User: The target is a PadR family transcriptional regulator from an Acidobacteriota bacterium, possibly one domain of it: MAAGDENMKEDVLGQFEQLVLTAVLSLGEDAYGPKIHEKVIELAERDVSIGSVYITLDRLEDKGHLASKPGRPPQWGGQARRYYRLRAAGQRALRQAFETSRRLQQTAEPMWEFKT

The starting nanobody is: QVQLQESGGGLVQAGGSLRLSCAASERTFRIIVMGWFRQGPGKEREFAAAIFTRSGYTYYADSVKGRFTISRDNDKNTVYLQMNSLKPDDTAVYYCAAATRFSSGFPLGPSDYNYWGQGTQVTVSS

Folding the sequences together gives this model.
Amino acid sequence: MAAGDENMKEDVLGQFEQLVLTAVLSLGEDAYGPKIHEKVIELAERDVSIGSVYITLDRLEDKGHLASKPGRPPQWGGQARRYYRLRAAGQRALRQAFETSRRLQQTAEPMWEFKT
Amino acid sequence: QVQLQESGGGLVQAGGSLRLSCAASERTFRIIVMGWFRQGPGKEREFAAAIFTRSGYTYYADSVKGRFTISRDNDKNTVYLQMNSLKPDDTAVYYCAAATRFSSGFPLGPSDYNYWGQGTQVTVSS
Repeated sequence: MAAGDENMKEDVLGQFEQLVLTAVLSLGEDAYGPKIHEKVIELAERDVSIGSVYITLDRLEDKGHLASKPGRPPQWGGQARRYYRLRAAGQRALRQAFETSRRLQQTAEPMWEFKT
Repeated sequence: QVQLQESGGGLVQAGGSLRLSCAASERTFRIIVMGWFRQGPGKEREFAAAIFTRSGYTYYADSVKGRFTISRDNDKNTVYLQMNSLKPDDTAVYYCAAATRFSSGFPLGPSDYNYWGQGTQVTVSS
């Protein structure tokens, strides 16, 4: 059956996309740009630009993995924060990425030749 | 398909202000980012400012930071570049640009934008 591969060709999450989705998930109702950026730095244990986070959030929303809406505008003016949440497709994609990672770890774990 | 129309260019004395506008007329695809580039005499086209249309995040070249402000109207069809404290070095053709595809990094180069206006001349006299 040559058609089986088409059923498996949903977008594969890149590593940075996994970090951003995980950050959004972990923040719950506090998931807005700057907070997501802070969480991504924490999870990645390296510096990342806030611009790369905004590009990735926008891409994930266009892919149907995230939804966003503006929050209540601040009383002193300025722009309302934009809050993000995972859609069902985003949660499924993230869970699938975690399952793949687990299989990679299980395959590699007995084969390491060098101690850490 | 996106068509971009700039307006607001002209002649202004050093220290003065101008406001450029860019209207997007027809959109088959969502515009991800809109920006302004400029090209001075004998120079390459260079990035000046950009705004992400969903988040509202803005970014500026160092040469214009603090003097130029990019903004959008509420209907999301028009982008503005408020230019204050103009200098003769700001003399250039200013181009509006839009991207409907994601770049791998922040879209700072002309190749990151797939739609362009025809440009509007800004001349700053000393």

Where do they meet?

Reply: Mainly along the target's helical stretch from Ile50 to Asp62, with Arg82 on a nearby strand. Nanobody numbering is sequential. All structures and effects here are computed, and none is confirmed by experiment.

User: In the nanobody, Arg30 forms salt bridges with target Asp58 and Asp62, and Phe102 lies against those two, Ile55 and Arg59. What does R30E/F102Y do?

Reply: It brings a large predicted loss, with no reliable pose. Glutamate facing two aspartates probably causes repulsion, though the tyrosine may contribute.

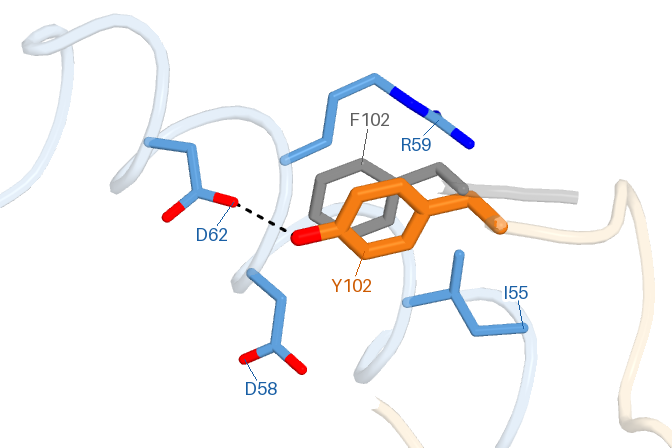
F102Y beside target Ile55, Asp58, Arg59 and Asp62, with the old side chain gray, the new orange and the target blue. The close-ups each come from a single predicted structure, whose polar contacts are dashed; a bond that most other predictions lack is treated as absent in the text.

User: And F52L? This CDR2 phenylalanine rests on target Ile55.

Reply: It is predicted to improve binding and is kept. Leu52 touches both Tyr54 and Ile55 of the target, although binder Arg54 loses its bonds to Asp58. A smaller, branched hydrophobe may fit better here.

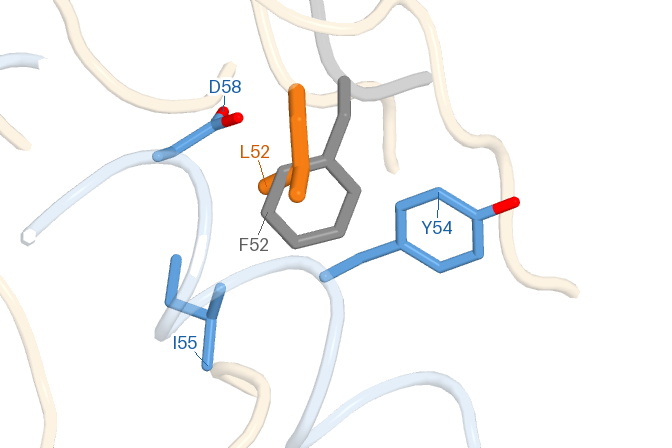
F52L with target Tyr54, Ile55 and Asp58.

User: What about I32K/Y57F? Ile32 in CDR1 grazes target Ile55 and Asp62, while Tyr57 covers Ile50, Gly51 and Tyr54.

Reply: The calculation favors it, so both changes carry forward. Lys32 takes over from Arg30 in pairing with target Asp62, Phe57 stays on Gly51 and Tyr54, and binder Ser55 gains hydrogen bonds to Asp58. Charge pairing may help, but neither change is tested alone.

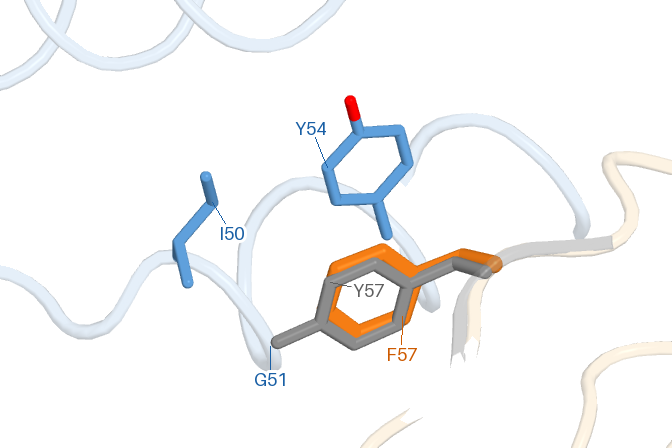
Y57F with target Ile50, Gly51 and Tyr54.

User: K32Y/S103T alters that lysine and a CDR3 serine whose backbone bonds to target Arg59. How does it fare?

Reply: The modelled interface deteriorates. Thr103 keeps the backbone bond, and Tyr32 hydrogen-bonds to Asp62. A neutral partner may suit that carboxylate less well, although Arg30 regains its salt bridge.

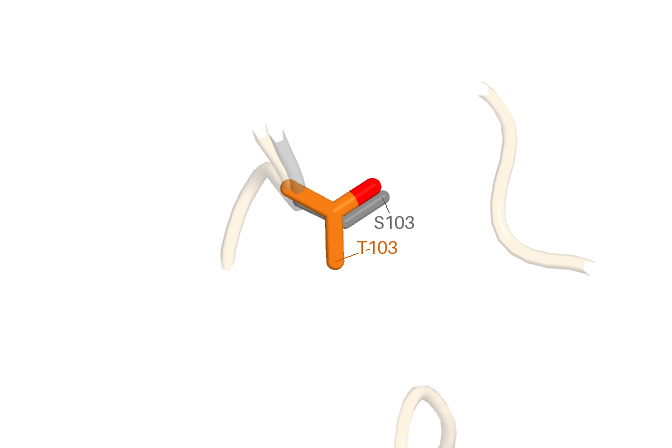
S103T, with no target residue near enough to draw.

User: Leu52 now contacts target Tyr54, Ile55 and Asp58, and Ser104 only brushes Ile55, Thr56 and Arg59. What of L52G/S104R?

Reply: It is strongly disfavored by the calculation, and the pose is uncertain. Glycine could leave a cavity, and the new arginine could repel target Arg59.

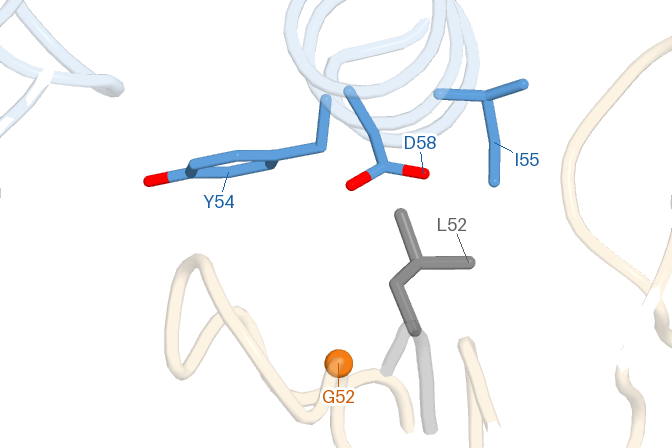
L52G with target Tyr54, Ile55 and Asp58.

User: And S55D/F57Y? Ser55 bonds to target Asp58 through backbone and side chain, and Phe57 sits on Gly51 and Tyr54.

Reply: This mutant is predicted to impair binding severely and has no dependable pose. Earlier designs accommodate Tyr57, so an aspartate beside Asp58 is the likelier cause.

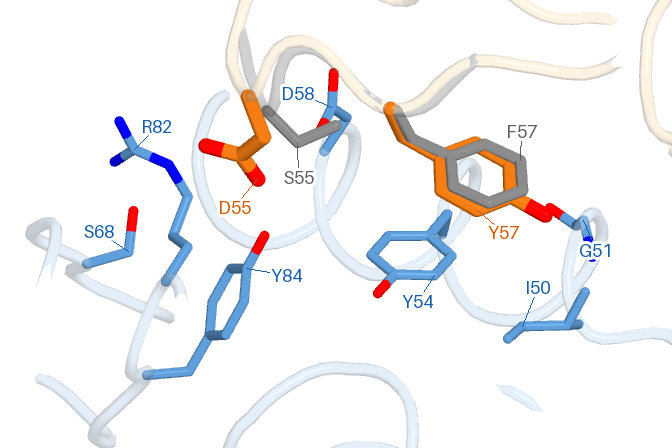
S55D/F57Y overlaid on the earlier design's pose, near target Gly51, Tyr54 and Asp58.

User: What if F57K alone replaces the ring on target Gly51 and Tyr54?

Reply: The predicted loss is large, and no convincing pose emerges. A flexible, charged lysine presumably cannot cover this nonpolar patch as a ring does.

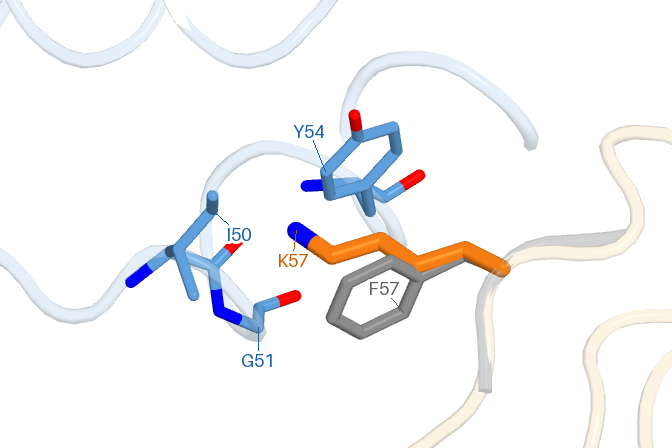
F57K overlaid on the earlier design's pose, by target Ile50, Gly51 and Tyr54.

User: In CDR3, Ser103 has its backbone bond to target Arg59, and Phe106 touches Gly51. What does S103G/F106L do?

Reply: The modelled interface improves, making this the best design so far. Gly103 retains the bond, Leu106 meets target Ser52, and binder Tyr59 gains a hydrogen bond to Gly51's backbone. Smaller side chains may let the loops settle closer, though the credit cannot be divided.

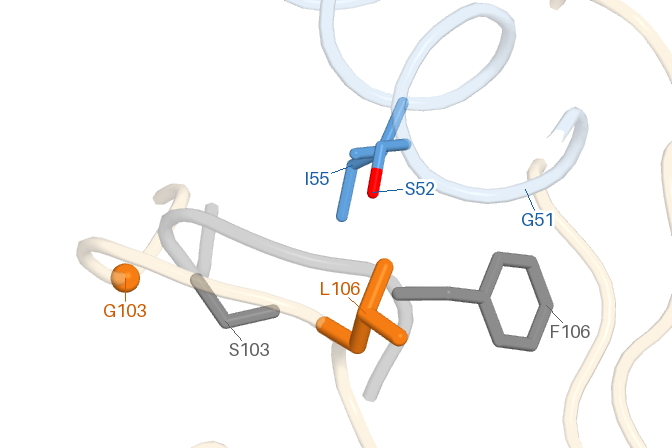
S103G/F106L with target Gly51, Ser52 and Ile55.

User: And G103S/L106Y, at those same contacts with target Arg59 and Ser52?

Reply: It is predicted to be highly deleterious. Ser103 keeps the backbone bond, while Tyr106 touches target Gly51 and Ser52 and hydrogen-bonds to Ser49. These contacts do not explain the loss.

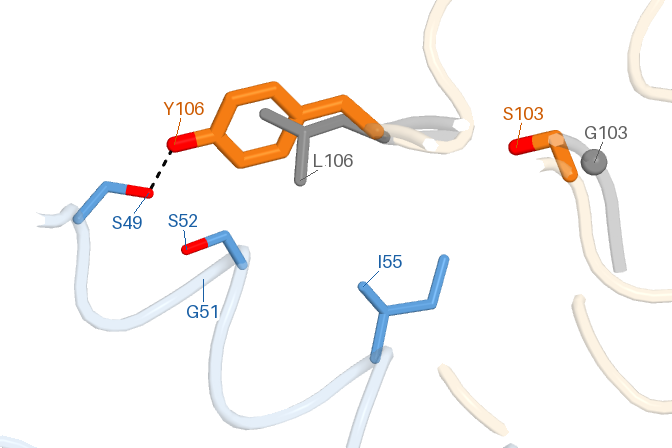
G103S/L106Y with target Ser49, Gly51, Ser52 and Ile55.

User: Ser55 now touches target Tyr54 as well as Asp58, and Tyr59 both bonds to and lies against Gly51. How about S55D/Y59S?

Reply: The calculation strongly disfavors it and leaves the pose unresolved. Aspartate again risks repelling Asp58, and serine is probably too short to reach Gly51.

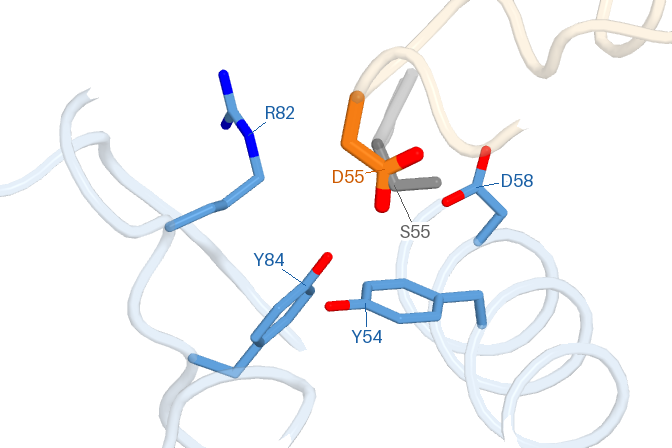
S55D overlaid on the earlier design's pose, near target Tyr54, Asp58, Arg82 and Tyr84.

User: S55G/F102Y changes that serine and the ring spanning target Ile55, Asp58, Arg59 and Asp62. What happens?

Reply: It gives a predicted loss. Tyr102 keeps all four contacts, but Gly55 holds only the backbone bond to Asp58, and binder Arg54 loses its own. The missing serine hydroxyl is a plausible cause, though not isolated.

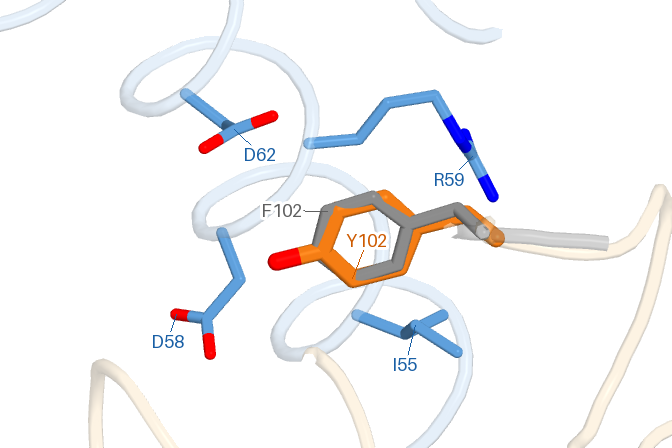
F102Y with target Ile55, Asp58, Arg59 and Asp62.

User: What about Y59F/P107V? Tyr59 bonds to target Gly51, and Pro107 rests on Ile55.

Reply: The modelled interface deteriorates sharply. Both new residues touch Ile55, and Phe59 still meets Gly51 but cannot hydrogen-bond to it. Binder Arg54 also loses contacts with Asp58 and Asp62. The absent hydroxyl, a loop loosened without proline, or both may be responsible.

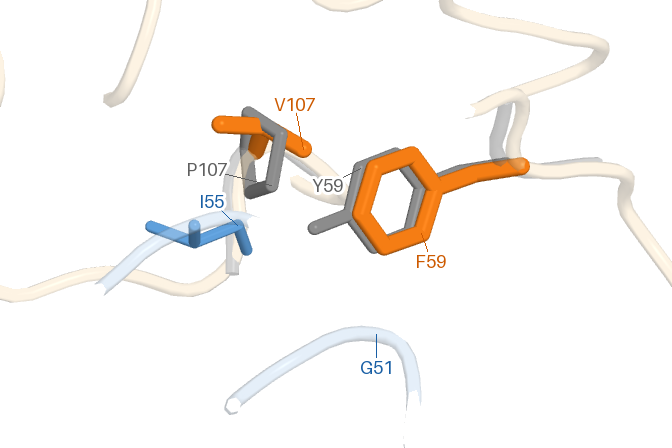
Y59F/P107V with target Gly51 and Ile55.

User: And Y59N alone, at that contact with target Gly51?

Reply: It is predicted to impair binding. Asn59 makes no lasting target contact, and binder Pro107 loses Ile55. Polarity without tyrosine's reach appears insufficient.

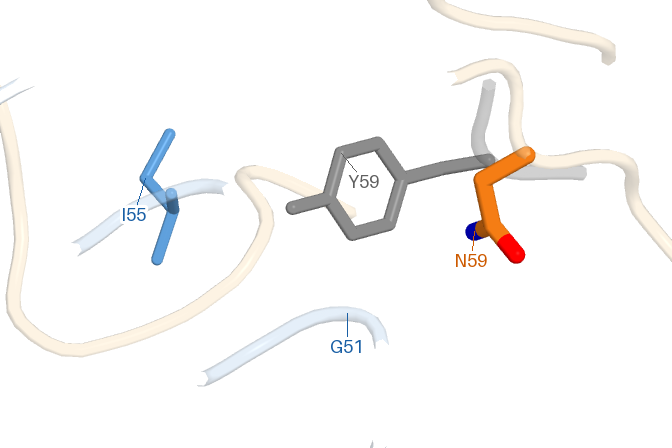
Y59N with target Gly51 and Ile55.

User: Leu52 and Ser55 both contact target Tyr54 and Asp58, and the leucine also meets Ile55. What does L52H/S55T do?

Reply: A large predicted loss follows, without a trustworthy pose. Histidine may be too polar against Ile55, or threonine's extra methyl may crowd Asp58.

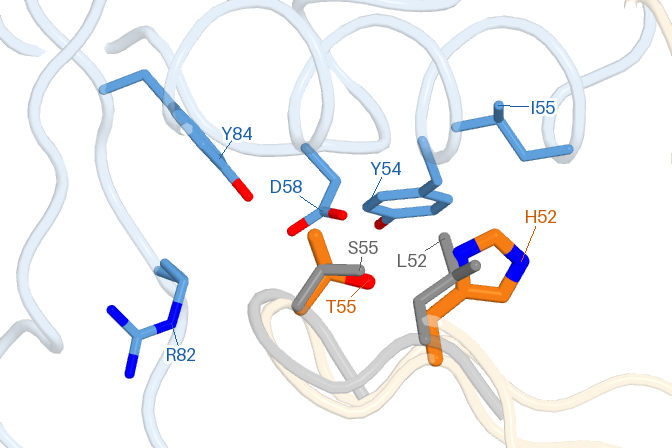
L52H/S55T near target Tyr54, Ile55 and Asp58.

User: How about S55N/F102S, changing the serine on target Asp58 and the ring across Ile55, Asp58, Arg59 and Asp62?

Reply: It is predicted to be very deleterious. Asn55 bonds to target Tyr54's backbone instead of Asp58, and Ser102 makes only a backbone bond to Arg59. Losing the ring's broad coverage probably matters, as may the rearranged hydrogen bonds.

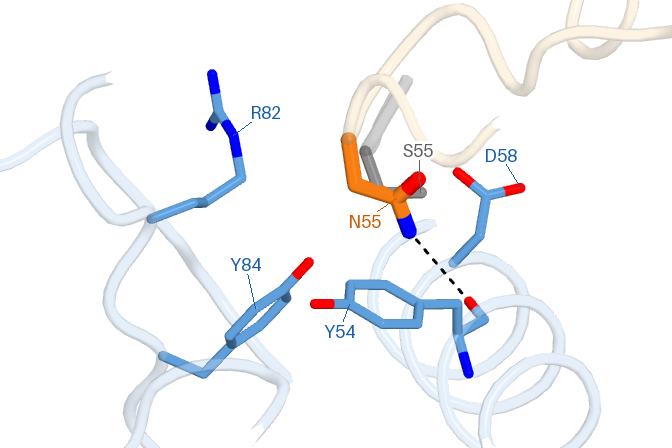
S55N with target Tyr54, Asp58, Arg82 and Tyr84.

User: And L52F/L106S? The first leucine contacts target Tyr54, Ile55 and Asp58, and the second Ser52.

Reply: The calculation disfavors it heavily, giving no reliable pose. Phe52 reverses an earlier predicted gain but is accommodated in the starting design, so lost packing at position 106 may add to the effect.

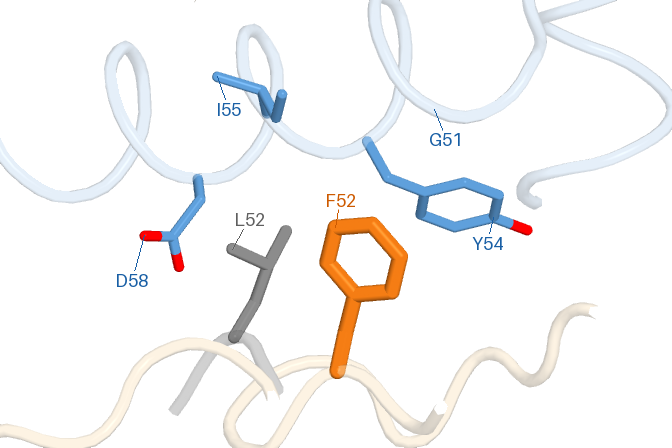
L52F with target Gly51, Tyr54, Ile55 and Asp58.

User: Which design comes out best overall?

Reply: The I32K/F52L/Y57F/S103G/F106L mutant, with a confidently modelled interface and a large predicted gain over the start: QVQLQESGGGLVQAGGSLRLSCAASERTFRIKVMGWFRQGPGKEREFAAAILTRSGFTYYADSVKGRFTISRDNDKNTVYLQMNSLKPDDTAVYYCAAATRFGSGLPLGPSDYNYWGQGTQVTVSS

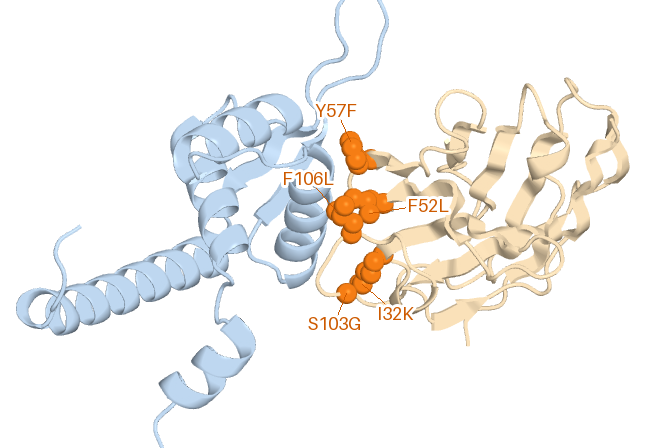
The final complex, with the target pale blue, the nanobody pale orange and the changed side chains as orange spheres.

User: What does this target want from a binder?

Reply: The predictions favor nonpolar cover for the target's Ile50 to Ile55 patch: leucine at binder position 52, an aromatic ring at 57, and Tyr59 reaching the backbone of Gly51. The target's acidic side is met by binder Lys32 on Asp62, Arg54 on Glu61 and Asp62, and Ser55 on Asp58, though Arg54 itself is never varied. In CDR3, the favored design has Phe102 across the helix, Gly103 bonding to target Arg59, Leu106 on Ser52 and Pro107 on Ile55.

The calculations argue against lysine at 57 and a short side chain at 59. Less certainly, because these changes come in pairs, they disfavor acidic residues facing Asp58 or Asp62, replacing Ser55, and stripping the hydrophobic side chains from 52, 102 or 106.